# Fitting an antibody to the strands of a DUF6894 protein

A phenylalanine stood on one of the target's strands, its ring within reach of both antibody chains. Around it lay aliphatic side chains, several acids, an arginine and a lysine. That was our site, on a DUF6894 domain-containing protein from Alphaproteobacteria.

The target sequence: MPKYFIDVAEGTHFIEDEVGTILPDRESGRQVALQSLSDMIKEDLPTGENQTFIATVRDEQGEESYCAKITLSARSSTPLA

The starting antibody Fv: VH: EVQLQQSGPELVKPGASVKMSCKASGYTFDFINMHWVKQKPGQGLEWIGYIDPDNGDTKYNEKFKGKATLTSDKSSSTAYMELSSLTSEDSAVYYCAREWPEVYWGQGTLVTVSA VL: DIVMTQSPATLSVTPGDRVSLSCRASQSVEDYLHWYRQKSHESPRLLIKYGTSLASGIPSRFSGSGSGSDFTLSINSVEPEDVGVYYCQNNYKERYTFGSGTKLEIK

Predicted complex (target, then binder):
Amino acid sequence: MPKYFIDVAEGTHFIEDEVGTILPDRESGRQVALQSLSDMIKEDLPTGENQTFIATVRDEQGEESYCAKITLSARSSTPLA
Amino acid sequence: EVQLQQSGPELVKPGASVKMSCKASGYTFDFINMHWVKQKPGQGLEWIGYIDPDNGDTKYNEKFKGKATLTSDKSSSTAYMELSSLTSEDSAVYYCAREWPEVYWGQGTLVTVSA
Amino acid sequence: DIVMTQSPATLSVTPGDRVSLSCRASQSVEDYLHWYRQKSHESPRLLIKYGTSLASGIPSRFSGSGSGSDFTLSINSVEPEDVGVYYCQNNYKERYTFGSGTKLEIK
């Protein structure tokens, strides 16, 4: 079965997958990338008004087959203090 | 395979403008910032700014505000930089670069400003 | 702005030497410090990311150490192909600055 690498980023905090995961196909890689984004946001709730989260899928040849982006845009209606 | 292919060298007169391109292939251009870097002959590297191709947002080094303008075209996966009001201080090699997931640099575009 | 100061400006060595290149930031950049090598007439190439992590495809003779404001790039046995200019670069809080560079030459 092929190996895929799931890279993730939050702003300028970049994580490159150096281990990889053996998965049956490209669709499985896509699902793992989306799951990683969901887990990252769930565990480290965004603290700013604008945040960007990106995941990419690479194969063993370095081909980048998928990229997903989640953008948070949030504003306060009025100052609370 | 990721590639960043830059436009060819430019010989221009002082006071003119020049627009150069950086064509990306092998990845999802839209979601990853494109950076631009200046290097004068025999000198070091200076960061100019980046563009987010997804929404057109830019961030500039203060030194280059009013000098450089960054744009992009999603349909052609191409980033652009325009330099205005050229002087001899603008003679340099200009690189485009992707910072992540893996770092890639274009081959550079030489701009020579000569009367 | 975060000023990156590199030393020495030029380093002349014999193949096989162990060398260390210094980079000092004017304020802490935590581990958001990266090292590049630029060979003559080429684009820069990433060597070390986040102070200590070897970039993909880079020989193990390269290593990085330090955090905060003081960083070191080491080459444990210099080879002729290592000739070039070495730059440190920070991206701390989207502040993108390069050091002045250290030129590595072979005697």

Every structure here was predicted, and every change in binding was computed rather than measured. Antibody residues carry H: or L: for the heavy or light chain, numbered sequentially along each, and target residues have no prefix.

At the start, H:Trp100 in CDR-H3 lay against that phenylalanine, Phe14. CDR-H1 covered Cys67, CDR-H2 paired with Lys69, and the light chain followed the stretch from Thr12 to Glu18. A script made each design from the parent, the best so far, and mutations were carried forward only when the design ranked better.

## H:Asp54→Asn

We began with H:Asp54→Asn, which ranked worse than the parent. The aspartate in CDR-H2 had formed a salt bridge with Lys69, whereas asparagine only grazed it. These side chains are nearly the same size, so the missing charge was the likely cause.

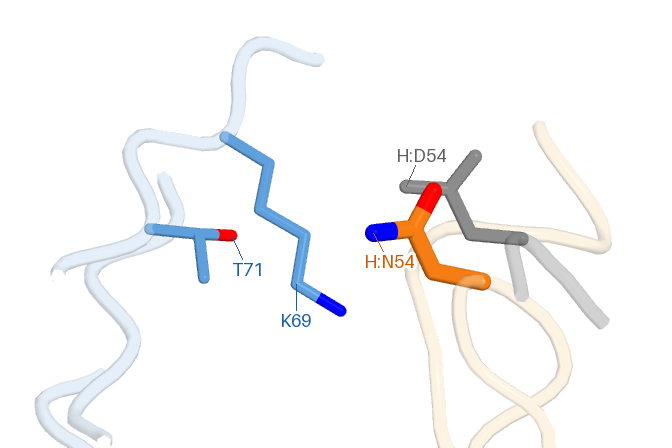
H:Asp54→Asn, with the old side chain in gray, the new one in orange, and target residues Lys69 and Thr71 in blue. Only one of the repeated predictions is pictured each time, with dashes for its possible hydrogen bonds; the discussion ignores those that don't recur across predictions.

## H:Asp52→Glu/H:Trp100→Tyr/L:Lys49→Pro

This design also ranked worse. H:Glu52 preserved the bridge to Lys69. H:Tyr100 gained a hydrogen bond to the Gly11 backbone but let go of Asp7, Val8 and Thr56, while proline in the light framework erased the bridges to Glu16 and Glu18. Either loss could have mattered.

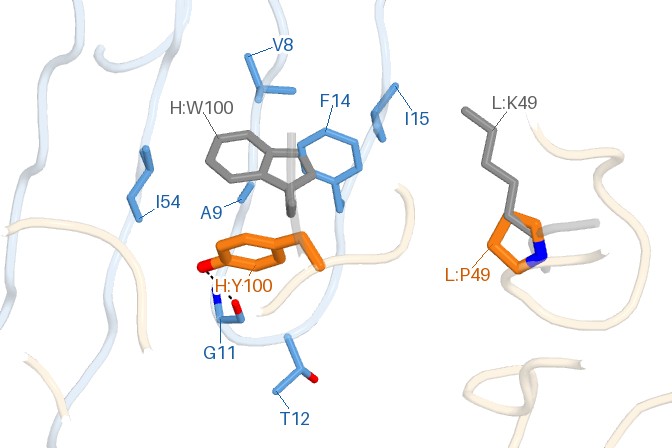
H:Trp100→Tyr/L:Lys49→Pro near target residues Ala9, Gly11, Phe14 and Ile54.

## H:Trp100→Gln/H:Pro101→Leu/L:Asn91→Asp

A worse ranking followed these mutations. Tryptophan had spread across Asp7, Val8, Ala9, Phe14, Ile54 and Thr56, and glutamine merely skimmed part of that patch. H:Leu101 reached Phe14 and Ile54, and L:Asp91 in CDR-L3 met Thr12, but these contacts apparently could not replace a broad aromatic face.

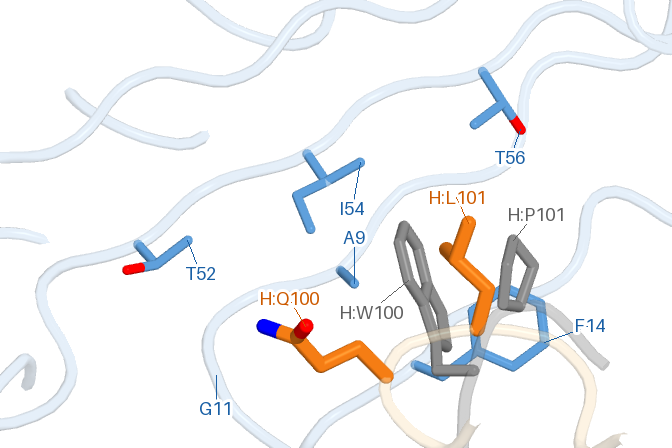
H:Trp100→Gln/H:Pro101→Leu near target residues Phe14, Ile54 and Thr56, with the old binder laid onto the new pose.

## H:Phe31→Val

On its own, H:Phe31→Val ranked far worse. The CDR-H1 ring had rested along Cys67, Ala68 and Lys69, and valine no longer reached Ala68. Being hydrophobic was evidently not enough, probably because a short, branched side chain covered too little of the strand.

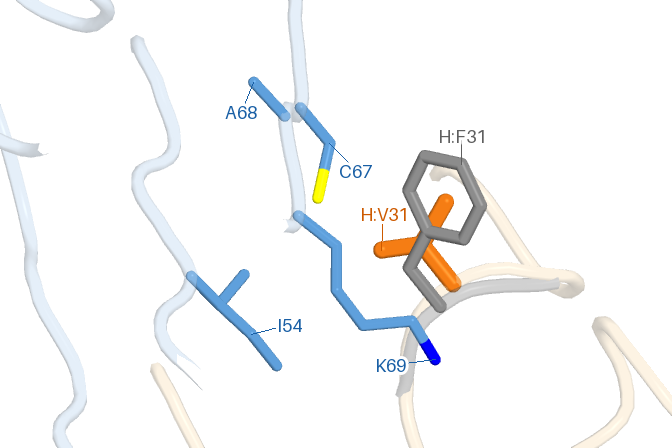
H:Phe31→Val beside target residues Ile54, Cys67, Ala68 and Lys69.

## H:Gly26→Arg/H:Pro101→Val/L:Tyr32→Ile

Against the parent, this combination ranked worse. H:Arg26 stayed at the fringe of Glu64 without forming a salt bridge. H:Val101 traded Thr56 for Phe14 and Glu16, and L:Ile32 in CDR-L1 lost the tyrosine's contact with His13. The bridge from L:Lys49 to Glu18 went too, leaving several possible causes.

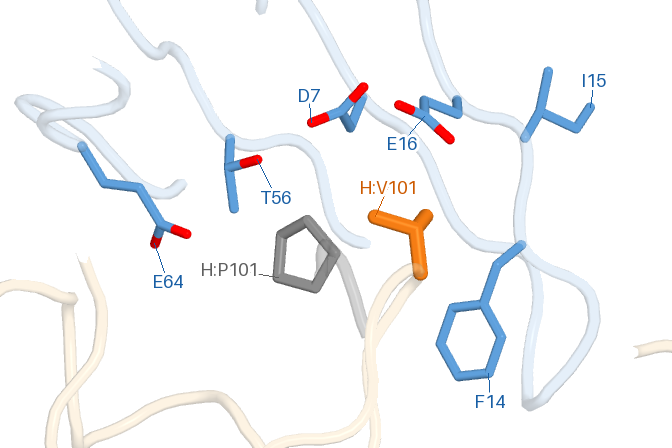
H:Pro101→Val among target residues Asp7, Phe14, Glu16 and Thr56.

## H:Trp100→Tyr/H:Pro101→Leu/L:Asn91→Asp

Here the design ranked far worse. H:Tyr100 again bonded to the Gly11 backbone and left Asp7, Val8 and Thr56. H:Leu101 added Phe14, while L:Asp91 hardly met Thr12. Proline restrains a backbone, so replacing it may have loosened CDR-H3, though the contacts did not explain the size of the drop.

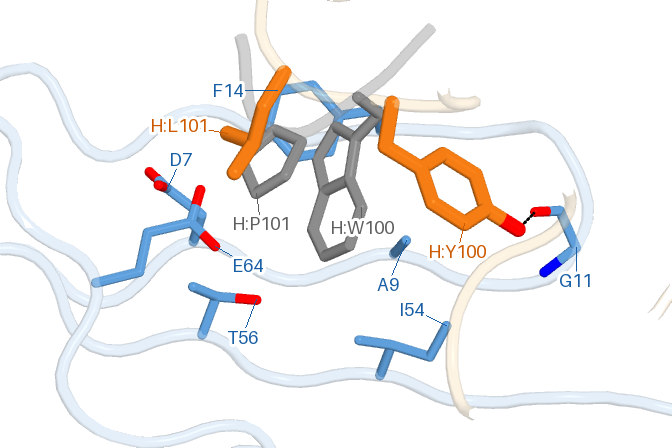
H:Trp100→Tyr/H:Pro101→Leu with target residues Asp7, Gly11, Phe14 and Thr56.

## H:Trp100→Phe/H:Glu102→Gln/L:Tyr50→Phe

This design ranked better and became the parent. H:Phe100 kept the tryptophan's contacts except Thr56, and H:Ile32 now met Ile54. H:Gln102 gave up a salt bridge with Arg58, but it also removed a negative charge near Glu64 and hydrogen-bonded to Glu16. L:Phe50 in CDR-L2 stayed against Phe14 without the tyrosine's bonds to the target backbone.

A neutral amide plausibly suited those acidic surroundings, but the mutations came together and none could take the credit alone.

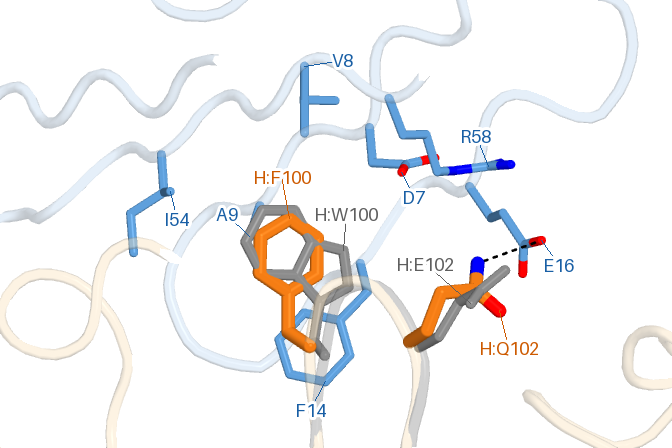
H:Trp100→Phe/H:Glu102→Gln with target residues Ala9, Phe14, Glu16, Ile54 and Arg58.

## H:Pro101→Leu/H:Gln102→Phe/L:Phe50→Tyr

Made on the new parent, these mutations ranked far worse. L:Tyr50 recovered its bonds to the Thr12 and Phe14 backbone. However, H:Leu101 left Asp7 and Thr56 for Phe14, and H:Phe102 lost the Glu16 hydrogen bond without finding another partner. Those losses made CDR-H3 the likelier source of trouble.

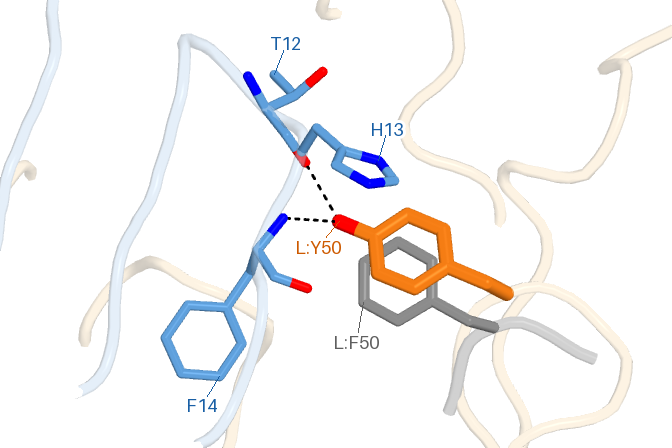
L:Phe50→Tyr beside target residues Thr12, His13 and Phe14.

## H:Arg98→Lys

The single mutation H:Arg98→Lys ranked better and was carried forward. Arginine at the base of CDR-H3 had formed a salt bridge with Glu64, yet lysine made no lasting target contact. Instead, H:Thr28 hydrogen-bonded to Glu64 through both backbone and side chain. The benefit may therefore have been indirect, with lysine leaving that glutamate free for CDR-H1.

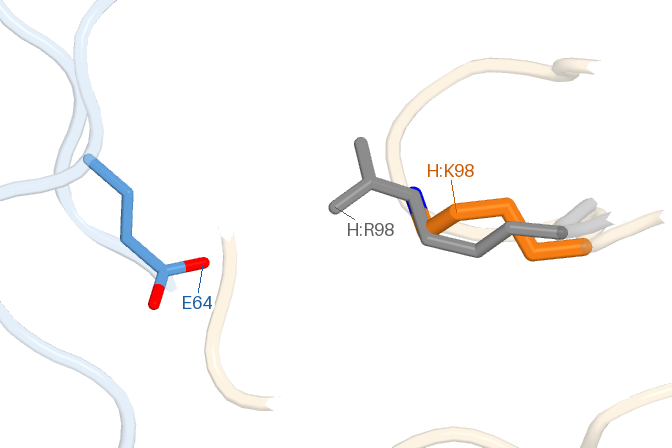
H:Arg98→Lys and target residue Glu64.

## L:Phe50→Tyr

Tried alone, L:Phe50→Tyr ranked about level with the parent, so phenylalanine stayed. Both rings lay against His13 and Phe14, and tyrosine added hydrogen bonds to the Thr12 and Phe14 backbone. Why no gain? A hydroxyl must shed water to make such bonds, and that cost may have cancelled the reward.

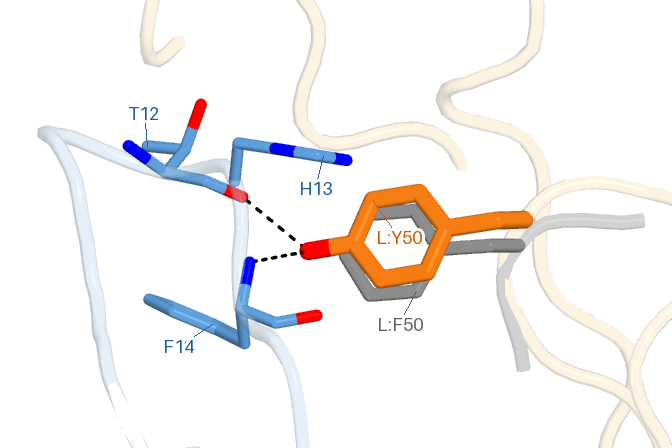
L:Phe50→Tyr with target residues Thr12, His13 and Phe14.

## H:Phe31→Trp

With H:Phe31→Trp, the design ranked far worse. Tryptophan touched Cys67, Ala68 and Lys69 just as phenylalanine had, and the only contact lost was between L:Tyr32 and Thr12. That explained little, although the larger ring may have fitted the strand awkwardly.

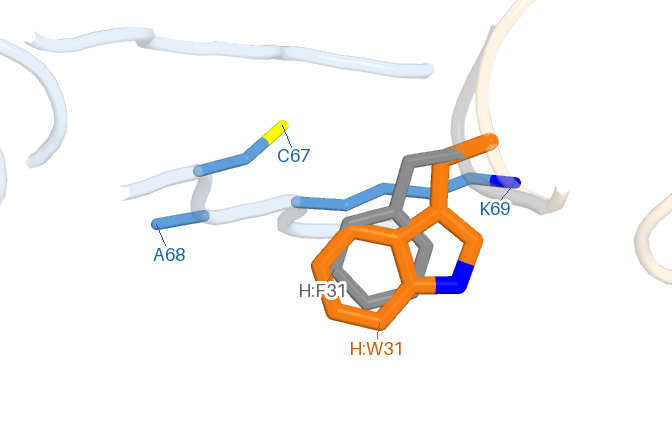
H:Phe31→Trp beside target residues Cys67, Ala68 and Lys69.

## H:Thr28→Tyr/H:Phe31→Tyr/L:Phe50→Thr

Together these ranked far worse. H:Tyr28 replaced threonine's bonds to Glu64 with bonds to the backbone of Glu64, Ser65 and Tyr66. Meanwhile H:Tyr31 lost Ala68, and the small L:Thr50 lost His13 and Phe14. The added hydrogen bonds seemingly did not make up for the ring contacts given away.

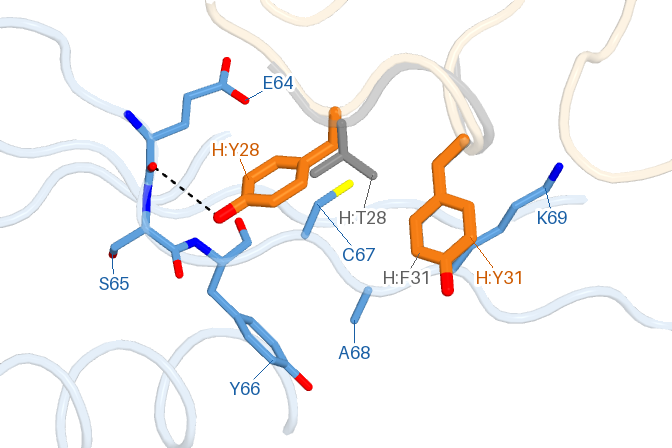
H:Thr28→Tyr/H:Phe31→Tyr along target residues Glu64 to Lys69.

## H:Tyr27→Ile

H:Tyr27→Ile ranked far worse than the parent. This CDR-H1 tyrosine had only brushed Glu64, and isoleucine engaged it more fully. H:Val2 and H:Gly26 also gained contacts with that target loop, while L:Lys49 lost Glu18. The contacts offered no clear explanation; perhaps the tyrosine had supported the shape of its own loop.

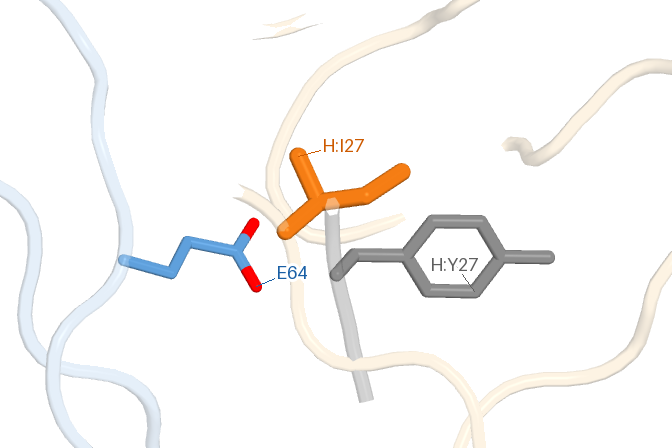
H:Tyr27→Ile next to target residue Glu64.

## H:Asp54→Asn/H:Pro101→Leu/L:Phe50→Asn

The ranking was worse for this design. H:Asn54 again forfeited the Lys69 salt bridge, a change already unfavorable on its own. H:Leu101 moved from Thr56 toward Phe14, Ile15 and Glu16. L:Asn50 bonded to the Phe14 backbone but had no ring to lay against His13 and Phe14.

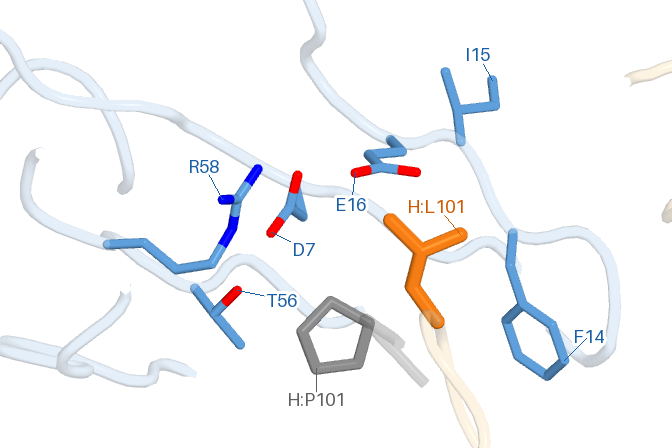
H:Pro101→Leu among target residues Asp7, Phe14, Ile15, Glu16 and Thr56.

## H:Thr28→Phe/H:Gln102→Asn/L:Ser56→Gln

These mutations left the design ranked far worse. H:Phe28 stretched along Glu64 to Cys67 but lost threonine's hydrogen bonds. The shorter H:Asn102 and the longer L:Gln56 each lost a bond to Glu16, and L:Lys49 parted from Glu18. Depriving these glutamates of polar partners probably outweighed the added packing.

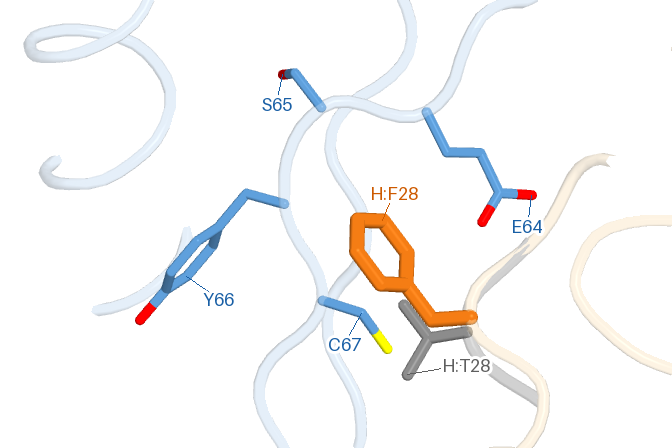
H:Thr28→Phe along target residues Glu64, Ser65, Tyr66 and Cys67.

## H:Ile32→Ala/H:Phe100→Ile/L:Tyr32→Asn

This design, too, ranked far worse. H:Ala32 fell short of Ile54. H:Ile100 touched Thr12 and Phe14 but abandoned Asp7, Val8, Ala9 and Ile54, and L:Asn32 kept only a faint hold on Thr12 and His13. Each side chain had shrunk, presumably leaving the surface around Phe14 poorly covered.

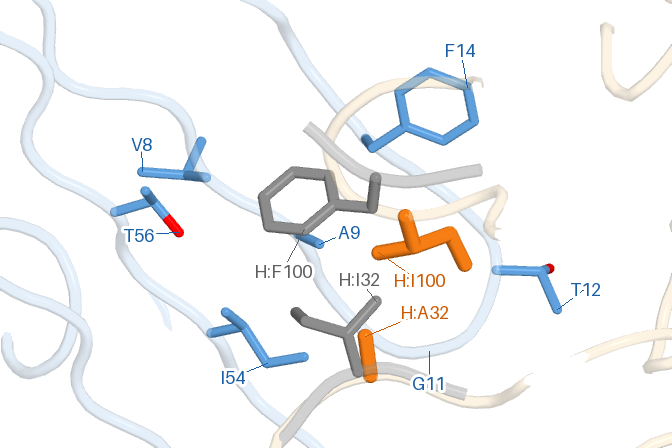
H:Phe100→Ile/H:Ile32→Ala near target residues Val8, Ala9, Thr12, Phe14 and Ile54.

## H:Tyr27→Phe/H:Glu99→Ser/H:Phe100→Tyr

A far worse ranking came from this combination. H:Phe27 remained marginal to Glu64, H:Ser99 largely withdrew from Phe14, and the bridge from L:Lys49 to Glu18 disappeared. Yet H:Tyr100 kept phenylalanine's contacts and added hydrogen bonds to Asp7, Ile54 and Thr56. Burying its hydroxyl may have been costly, but the other mutations could equally have been responsible.

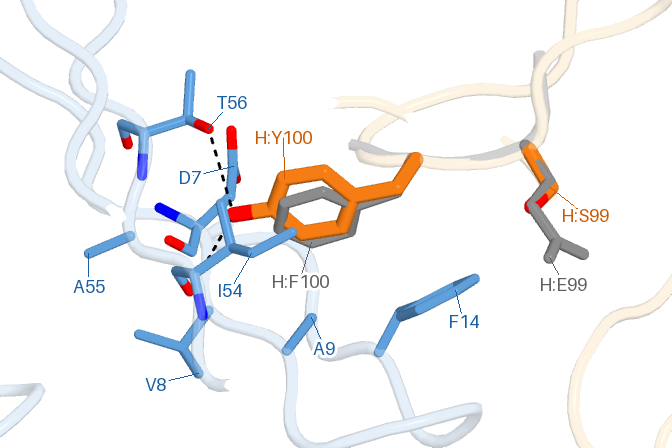
H:Phe100→Tyr/H:Glu99→Ser with target residues Asp7, Phe14, Ile54 and Thr56.

## H:Gly26→His/H:Ile32→Trp/H:Glu99→Gln

Compared with the parent, this design ranked far worse. H:His26 scarcely reached Glu63, and H:Gln99 lost Phe14. H:Trp32 extended beyond Ile54 to Ala9 and Thr56, while H:Phe100 lost Asp7 and Val8 and H:Asp52 lost its bridge to Lys69. The bulky indole may have gained its place by displacing its neighbors.

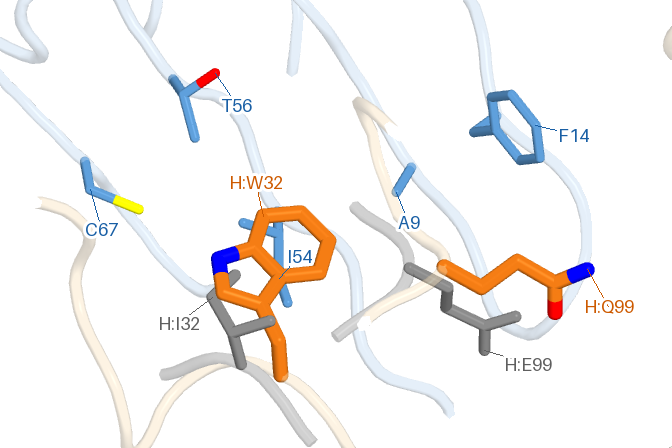
H:Ile32→Trp/H:Glu99→Gln near target residues Ala9, Phe14, Ile54 and Thr56.

## What the predictions favored

The best design overall carried H:Arg98→Lys/H:Trp100→Phe/H:Glu102→Gln/L:Tyr50→Phe. It ranked better than the start, and its interface was predicted with moderate confidence.

Its sequence: VH: EVQLQQSGPELVKPGASVKMSCKASGYTFDFINMHWVKQKPGQGLEWIGYIDPDNGDTKYNEKFKGKATLTSDKSSSTAYMELSSLTSEDSAVYYCAKEFPQVYWGQGTLVTVSA VL: DIVMTQSPATLSVTPGDRVSLSCRASQSVEDYLHWYRQKSHESPRLLIKFGTSLASGIPSRFSGSGSGSDFTLSINSVEPEDVGVYYCQNNYKERYTFGSGTKLEIK

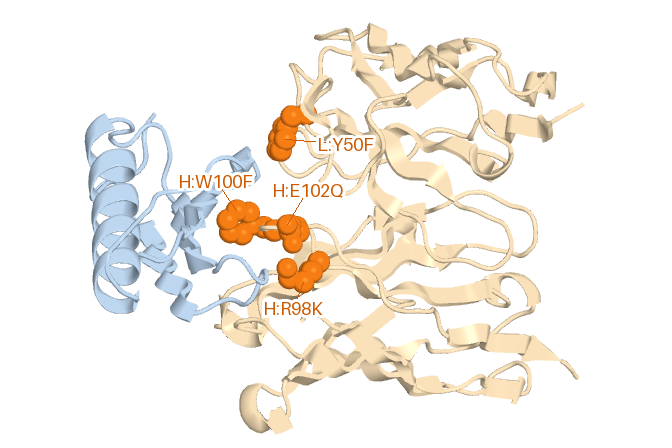
The whole final complex, with the target in pale blue, the binder in pale orange, and side chains that differ from the start as orange spheres.

So what did this target want? First, the predictions favored rings matched to its strands. The clearest case was H:Phe31 over Cys67 to Lys69, where both smaller valine and larger tryptophan ranked far worse alone. Around Phe14 and Ile54, the favored set was H:Phe100, H:Pro101 and H:Ile32, although those positions were changed only in combinations. Beside His13 and Phe14, L:Phe50 and L:Tyr50 served about equally.

Second, they favored suitable partners for the surrounding charges. H:Asp52 and H:Asp54 faced Lys69, and L:Lys49 faced Glu16 and Glu18. Neutral hydrogen-bond donors did the rest, with H:Gln102 and L:Ser56 at Glu16 and H:Thr28 at Glu64, the last apparently helped by H:Lys98.

The changes to avoid, by these predictions, were resizing H:Phe31, neutralizing H:Asp54 and replacing the ring of H:Tyr27 with isoleucine. Less certainly, they included removing H:Pro101 and putting a polar or non-aromatic side chain in place of H:Phe100. Extra contacts and hydrogen bonds were a poor guide by themselves, and the favored designs kept the strands covered and most of the nearby charges paired.